# Tuning a minibinder against a winged helix-turn-helix regulator

The target was a winged helix-turn-helix transcriptional regulator from *Ideonella dechloratans*.

Target sequence: MPASPSPIDPDELGAALGELRGLLGRLQRRLRSQSELRQFNTAQVAVFHHLIRHEDATVAELAQVEHMRPQSMGAVVASLQALGLVQGRPDPGDGRKVLLSLTAAGRRAVHDSRASRDDWLLAAVSRLCSPQEQALLVQAVPLLARLADAED

Starting binder sequence: SEEEEREALRDYYPEEMFAAQRAINALLERRERRGDGDGGSEEDERLYRALIARAQVAFLAYVEYSQ

The two are predicted to dock like this:
């Protein structure tokens, strides 16, 4: 059994967490730049993420989630439609409503982006971090997950 | 009347979009059966782009007439 660690000084912990917040933002931007989705704007990426998580949505639902007017979200969706990445089908409950989903090409674009991003991160960690530092990163993952999943 | 015309357009644009999408899917299935990958004909590529544009126009109209 390892010895019980001494408590971190609250001031030192607070300072480290402040730096961590900034670094998380920088790292997220760097990871996004390695993605094939980097050519898409924020609203387009949000549509991809929503449709991956929820399979389908109406334009009204997307607009509500993203705090956009329906006409503005319609233009975002239409731009993805023009690229063959999003399609529509009839809502089973009301055939006049359009349910939006990713096409096979849209799902491939998201998958390839995730694979490219993950490949970059693994390569960067392998190049820049010692085995001990890699072990620390692995141990940190569940802690970060706990914070990310915390309810308000 | 204008109101009847607007209501008919609300029915029309979703169906126009769905028809274009069915044609897109049929074209993509033909490409897959032939094994043409990136080497499809110029005519097929023009048709694909035209069908995509039809679906986009129909969708934007649908959004406008649904508000």
């Amino acid at each position: 059994m390892p010895a019980s660690p001494s408590p971190i000084d609250p001031d030192e912990l607070g300072a480290a967490l402040g730096e961590l917040r900034g670094l998380l933002g920088r790292l997220q931007r760097r990871l996004r730049s390695q993605s094939e989705l980097r050519q898409f704007n924020t609203a387009q990426v949000a549509v991809f993420h929503h449709l991956i998580r929820h399979e389908d949505a109406t334009v009204a639902e997307l607009a509500q989630v993203e705090h956009m007017r329906p006409q503005s979200m319609g233009a975002v969706v239409a731009s993805l439609q023009a690229l063959g990445l999003v399609q529509g089908r009839p809502d089973p409950g009301d055939g006049r409503k359009v349910l939006l989903s990713l096409t096979a090409a849209g799902r491939r674009a998201v998958h390839d982006s995730r694979a490219s991003r993950d490949d970059w991160l693994l390569a960067a960690v392998s190049r820049l971090c010692s085995p001990q530092e890699q072990a620390l990163l692995v141990q940190a993952v569940p802690l970060l997950a706990r914070l990310a999943d915390a309810e308000d | 009347s204008e109101e009847e015309e607007r209501e008919a357009l609300r029915d029309y644009y979703p169906e126009e979009m769905f028809a274009a999408q069915r044609a897109i899917n049929a074209l993509l299935e033909r490409r897959e059966r032939r094994g043409d990958g990136d080497g499809g004909s110029e005519e097929d590529e023009r048709l694909y782009r035209a069908l995509i544009a039809r679906a986009q126009v129909a969708f934007l109209a649908y959004v406008e007439y649904s508000q």

All structures and mutation effects were inferred from a structure prediction model, and none was measured.

## Variant 1: M17Y

With M17Y, in its first helix, the binder was predicted to bind far better. Methionine had rested against target V98. Tyrosine kept that contact, reached target Q81 and G88, and hydrogen-bonded to Q81 and the G88 backbone, although binder F59 lost its contact with Q81. A ring tipped with a hydroxyl probably suited this partly nonpolar, partly polar patch. The variant became the running best.

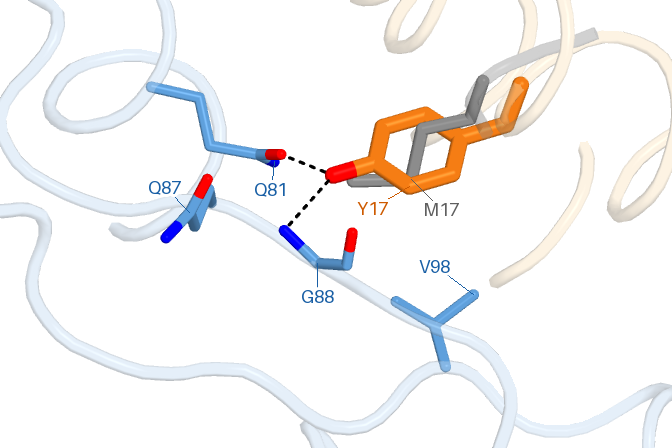
M17Y, with the old side chain in gray, the new one in orange, and target Q81, Q87, G88 and V98 in blue. Here and below, any dashes link polar atoms that lie close in one sampled model; the description keeps to bonds found in a majority of the models.

## Variant 2: D11A, Y17I, L60M, Y62R

Combining D11A, Y17I, L60M and Y62R sent computed binding far down. The binder could not be placed reliably, so its new contacts were unknown. The mutations removed the charge that paired D11 with target R96, the hydrogen-bonding hydroxyl of Y17, and the Y62 ring that lay against target K97 and V98. They also replaced the leucine beside target A78. Any of these could have contributed.

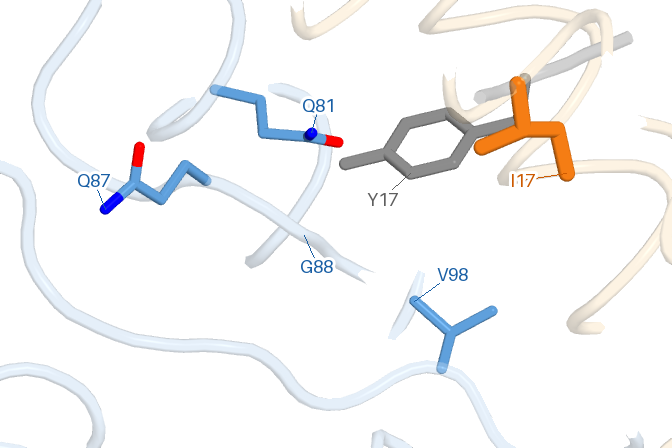
Y17I beside target Q81, Q87, G88 and V98.

## Variant 3: E16L

E16L ranked about level with the running best and was not kept. Neither glutamate nor leucine made a lasting target contact from this first-helix position, which probably explained the tolerance.

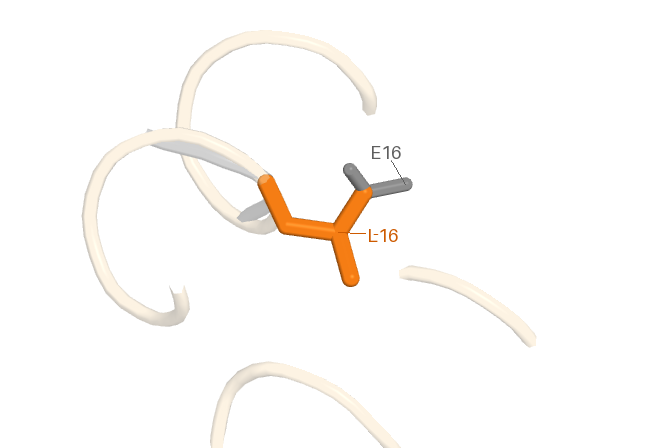
E16L, with no target residue near enough to be drawn.

## Variant 4: R10Y, D11Y, V63I, E64K

R10Y, D11Y, V63I and E64K together made a far poorer predicted binder. Both tyrosines lay against target R96, and Y11 hydrogen-bonded to it, but the salt bridges from binder D11 and E7 disappeared. In the second helix, I63 kept valine's contacts with target V59 and P70, while K64 lost a faint contact with target Q71. Removing negative charge near R96 may have hurt, though no mutation was isolated.

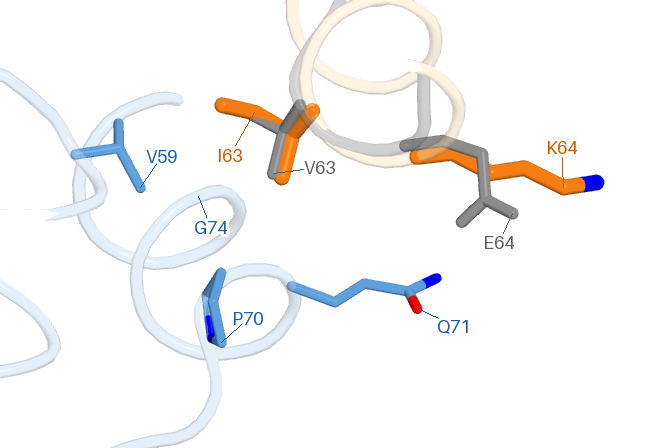
V63I and E64K with target V59, P70, Q71 and G74.

## Variant 5: Y17L

Y17L was predicted to bind worse. Like the original methionine, leucine met only target V98, giving up the hydrogen bonds to target Q81 and G88. Binder F18 and Q21 gained contacts with target G88 and Q87, while binder Y62 and V63 lost target K97 and P70. Hydrophobicity alone apparently could not replace tyrosine's reach and polar tip.

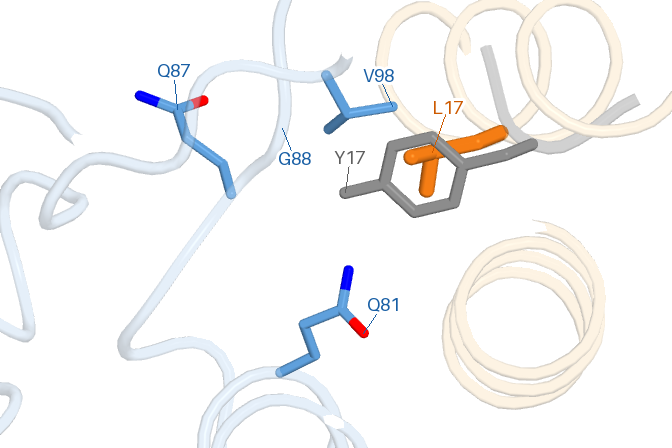
Y17L near target Q81, Q87, G88 and V98.

## Variant 6: P14L, V63Q, E64Y, Q67N

The variant carrying P14L, V63Q, E64Y and Q67N ranked lower. L14 touched target R96 as proline had. Q63 kept target V59 but traded P70 for G74, the shorter N67 only grazed target P70 and Q71, and Y64 found no stable partner. Binder Y62 also left target K97 and moved its hydrogen bond from the backbone of V98 to that of R96. Looser packing around target P70 was one possible cause.

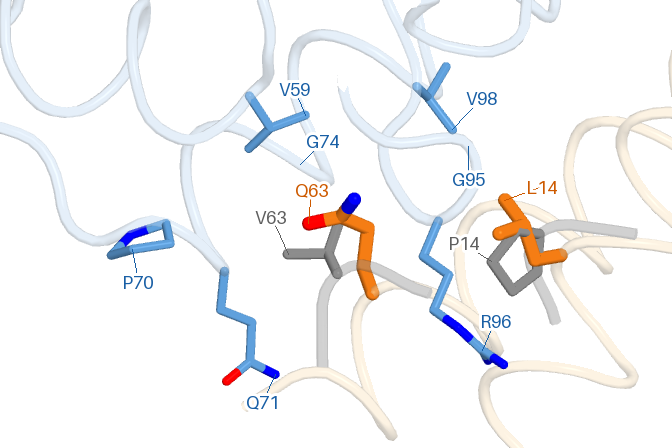
V63Q and P14L with target V59, P70, G74, R96 and V98.

## Variant 7: Q21E

Computed binding went down with Q21E. Glutamine had brushed target Q81, Q87 and G88 from the first helix, whereas glutamate formed a hydrogen bond to the G88 backbone. The contacts did not explain the decline, though placing a charge at the interface may have carried a desolvation cost.

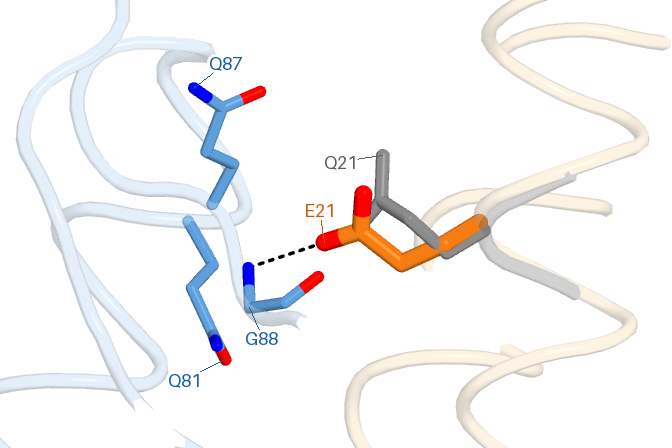
Q21E facing target Q81, Q87 and G88.

## Variant 8: F18Q

F18Q was far inferior by the score. Phenylalanine had lain against R89, P90 and V98 on the target's strands, and with glutamine no dependable binding arrangement emerged. Since nothing else was mutated, this nonpolar ring was probably an anchor for the first helix.

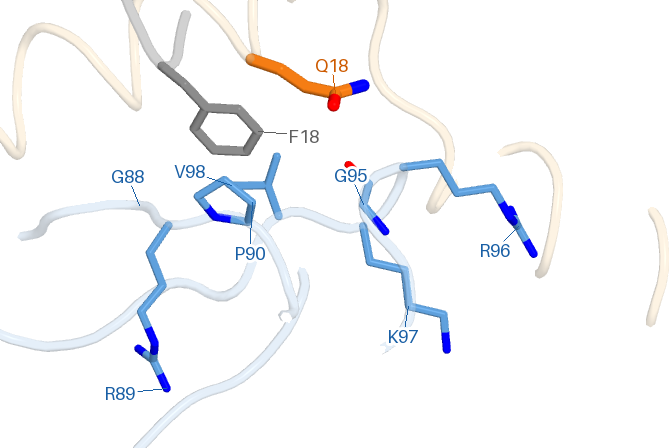
F18Q among target residues including R89, P90 and V98.

## Variant 9: P14V, I52N, A53R, Q56A

Together, P14V, I52N, A53R and Q56A ranked far higher. In the second helix, N52 kept isoleucine's contact with target A82 and added a hydrogen bond to target Q81. Where Q56 had met only target A78, the small A56 fitted against A78, Q81 and A82. Binder Q21 now hydrogen-bonded to target Q81 and rested against Q87.

V14 touched target R96 more lightly than proline had, and R53 only skimmed target A82. Binder E7 lost its salt bridge to R96, binder R10 drew near that like charge, and binder F59 and Y62 lost target G74 and K97. A closer fit and added hydrogen bonding around Q81 plausibly outweighed these costs, but no single mutation could be credited. All four were carried forward with Y17 as the running best.

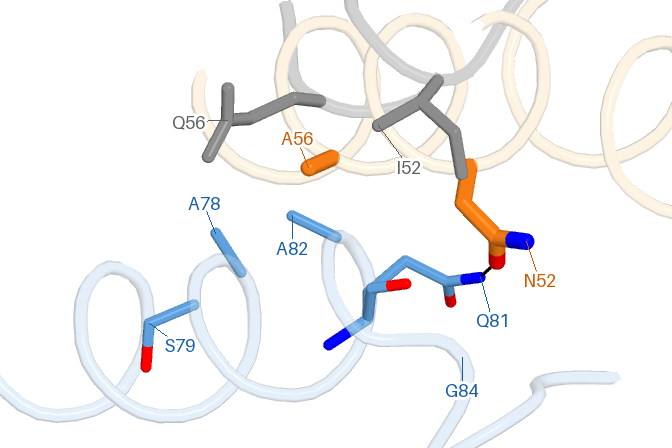
Q56A and I52N with target A78, S79, Q81, A82 and G84.

## Variant 10: R10M, A55R, F59P, E64D

With R10M, A55R, F59P and E64D, computed binding fell steeply, and no reliable complex was predicted. Binder F59 had covered the hydrophobic patch of target V59, V77, V98 and L100. Proline removed that ring and probably disturbed the helix, while arginine may have been too large where A55 had met target Q81. The effects of replacing R10, near target R96, and E64, near target Q71, could not be separated.

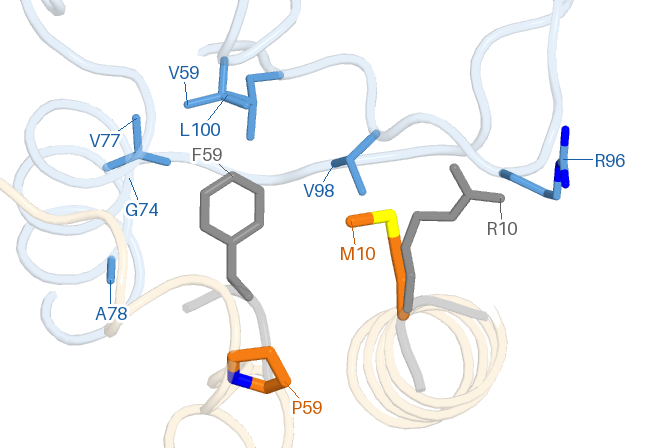
F59P and R10M laid onto the earlier design's pose, with target V59, V77, R96, V98 and L100.

## Variant 11: E7R, Q21L, F59N, L60M

E7R, Q21L, F59N and L60M yielded a much poorer predicted binder. Its position on the target was uncertain, leaving only the old contacts as a guide. The small, polar N59 seemed ill suited to the hydrophobic patch, and L21 could not supply glutamine's hydrogen bond to target Q81. Binder L60 had touched target A75, and E7 had lacked a stable partner.

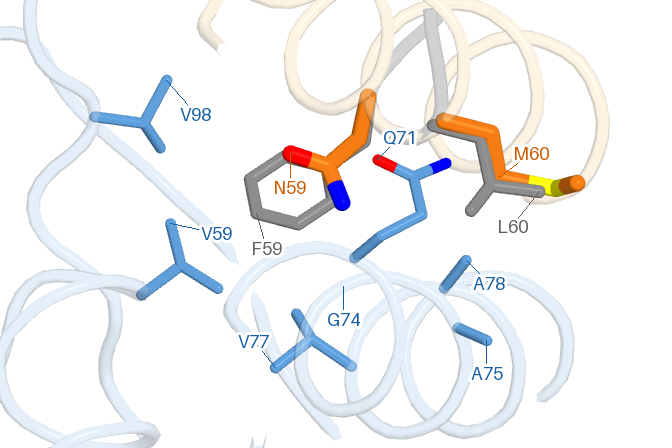
F59N and L60M superimposed on the earlier design's pose, with target V59, A75, V77 and V98.

## Variant 12: E64N

E64N left computed binding essentially unchanged and was not adopted. Asparagine grazed target Q71 just as glutamate had, suggesting that the negative charge contributed little.

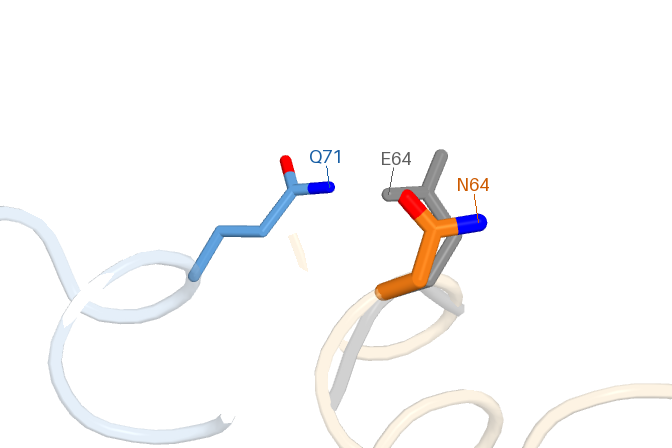
E64N next to target Q71.

## Variant 13: V14T

V14T was predicted to bind about as well as the running best, which stayed in place. Threonine sat more firmly against target R96, and binder E7 regained its salt bridge there, but binder Y62 lost its hydrogen bond to the R96 backbone. These shifts either offset each other or mattered little.

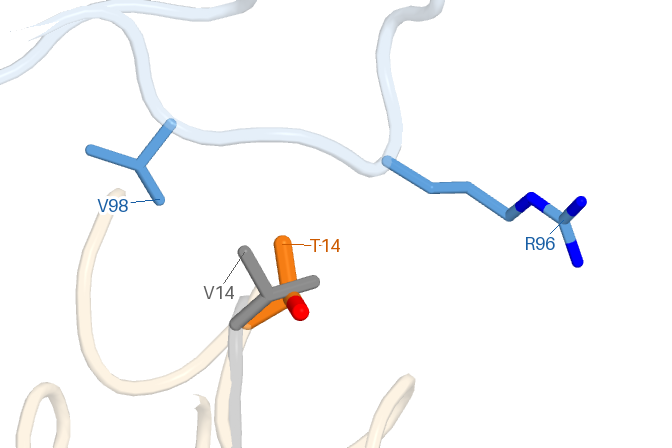
V14T with target R96 and V98.

## Variant 14: Y48K, N52I, A56Q, E64F

The combination of Y48K, N52I, A56Q and E64F was inferior by the score. The restored I52 and Q56 touched target A82 but not Q81, and binder Q21 and A55 also lost their hold on Q81. K48 gave up a faint contact with target G84. New packing, including F64 against target Q71, did not compensate. The result supported a role for the contacts around Q81, although the reversions were not tested alone.

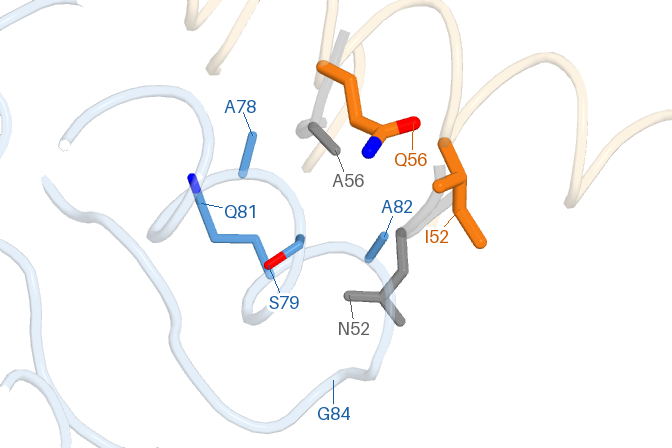
A56Q and N52I beside target A78, Q81 and A82.

## Variant 15: E64K

E64K ranked about the same as the running best and was set aside. Lysine, like glutamate, only brushed target Q71. This tolerance of charge reversal suggested that the drop in variant 4 came from its other mutations, although the background differed.

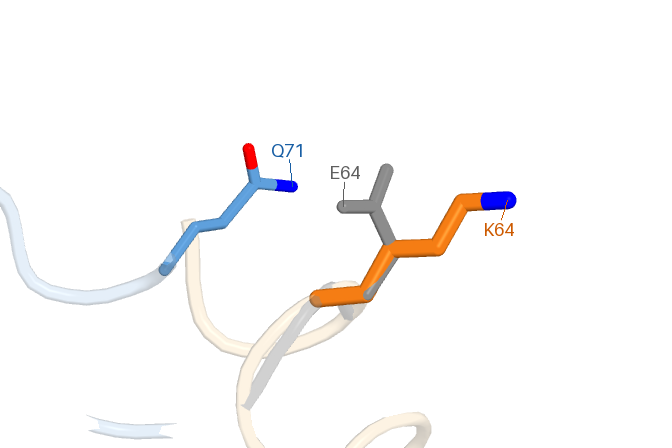
E64K near target Q71.

## Variant 16: Y17A, F59H, V63I, E64T

The binder with Y17A, F59H, V63I and E64T was predicted to bind far worse, and it had no trustworthy placement. Alanine could not reproduce the hydrogen bonds of Y17 to target Q81 and G88, and histidine offered the hydrophobic patch a more polar ring. These seemed likelier causes than the conservative V63I, beside target V59 and G74, or the peripheral E64T.

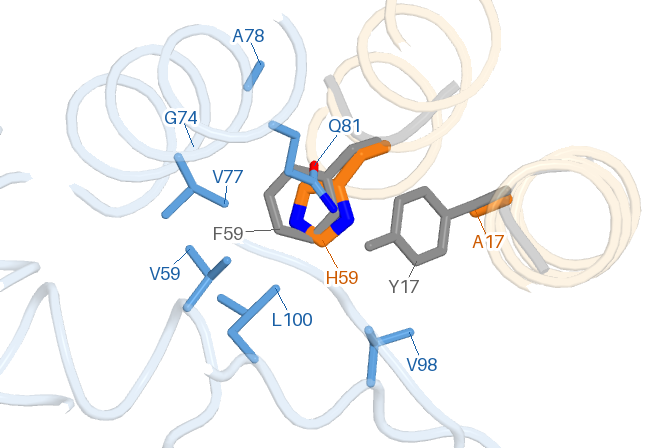
F59H and Y17A with target V59, V77, Q81, V98 and L100.

## Variant 17: I24L, N52R, L60M, E64L

I24L, N52R, L60M and E64L together ranked far lower. R52 reached target L83 and hydrogen-bonded to the A82 backbone, but lost asparagine's bond to Q81. Binder positions 21, 24 and 55 also lost contact with Q81. M60 touched target A78 as well as A75, and L64 still grazed target Q71. The added contacts apparently could not replace those around Q81.

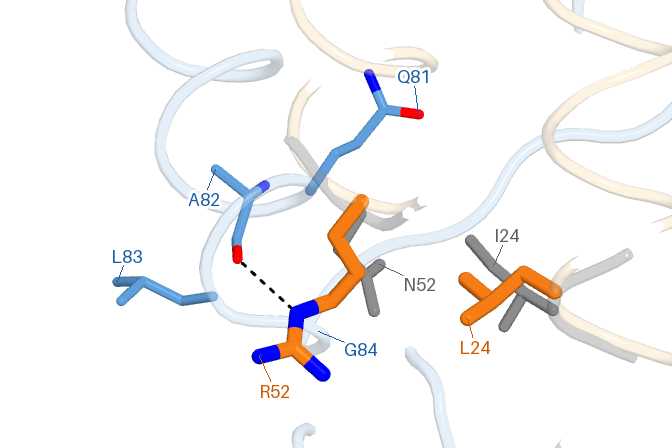
N52R and I24L with target Q81, A82, L83 and G84.

## Variant 18: I24Y

Computed binding dropped sharply with I24Y. Isoleucine had only skimmed target Q81, and tyrosine made no lasting target contact. Binder N52, however, lost its hydrogen bond to Q81, perhaps because the bulky ring disturbed its surroundings. Contacts gained by binder E7, Q21 and V63, with target R96, G88 and P70 respectively, did not rescue the variant.

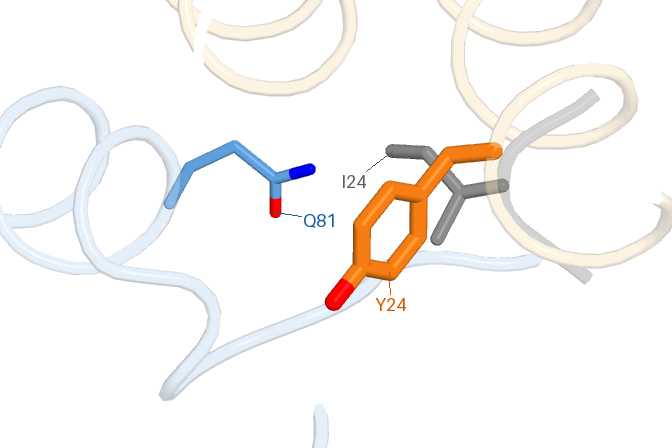
I24Y beside target Q81.

## Variant 19: E7Q

E7Q was neither superior nor inferior by the score, and was not retained. Glutamate had made no stable contact, and glutamine only brushed target R96. Binder Y62 lost its hydrogen bond to the R96 backbone, apparently at little cost.

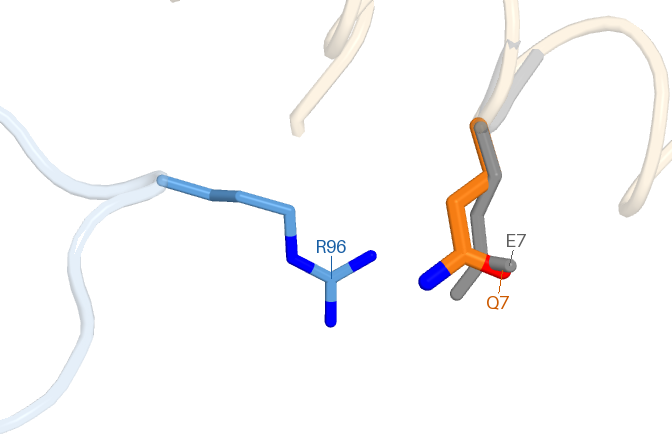
E7Q near target R96.

## The final design

Variant 9 was the best overall. It carried P14V, M17Y, I52N, A53R and Q56A, had a confidently modelled interface, and was predicted to bind far better than the starting design.

Final binder sequence: SEEEEREALRDYYVEEYFAAQRAINALLERRERRGDGDGGSEEDERLYRALNRRAAVAFLAYVEYSQ

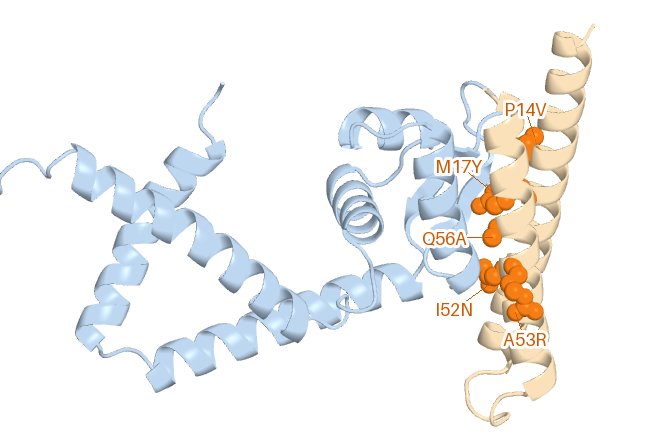
The whole final complex, with the target in pale blue, the binder in pale orange, and side chains that differ from the start as orange spheres.

## What the predictions favored

The predictions favored hydrogen-bonding partners around target Q81: tyrosine at binder position 17, which also reached the target's G88 backbone, and neutral amides at positions 21 and 52. Alanines at binder positions 55 and 56 fitted closely against the same target helix. The evidence for positions 52, 55 and 56 came only from combined mutations.

Aromatic packing was favored alongside this polar cluster, with binder F18 against target R89, P90 and V98, and binder F59 against target V59, V77, V98 and L100. Every variant replacing F59 ranked far lower, although each carried other mutations. Binder Y62 and V63 extended the packing, and D11 lay against target R96. Binder positions 7, 14, 16 and 64 tolerated the single mutations tried.

The predictions argued against replacing either phenylalanine with a polar residue, putting an aliphatic side chain at position 17, introducing a negative charge at 21, or placing a bulky ring at 24. They also favored keeping the hydrogen bonds to target Q81 over gaining contacts elsewhere.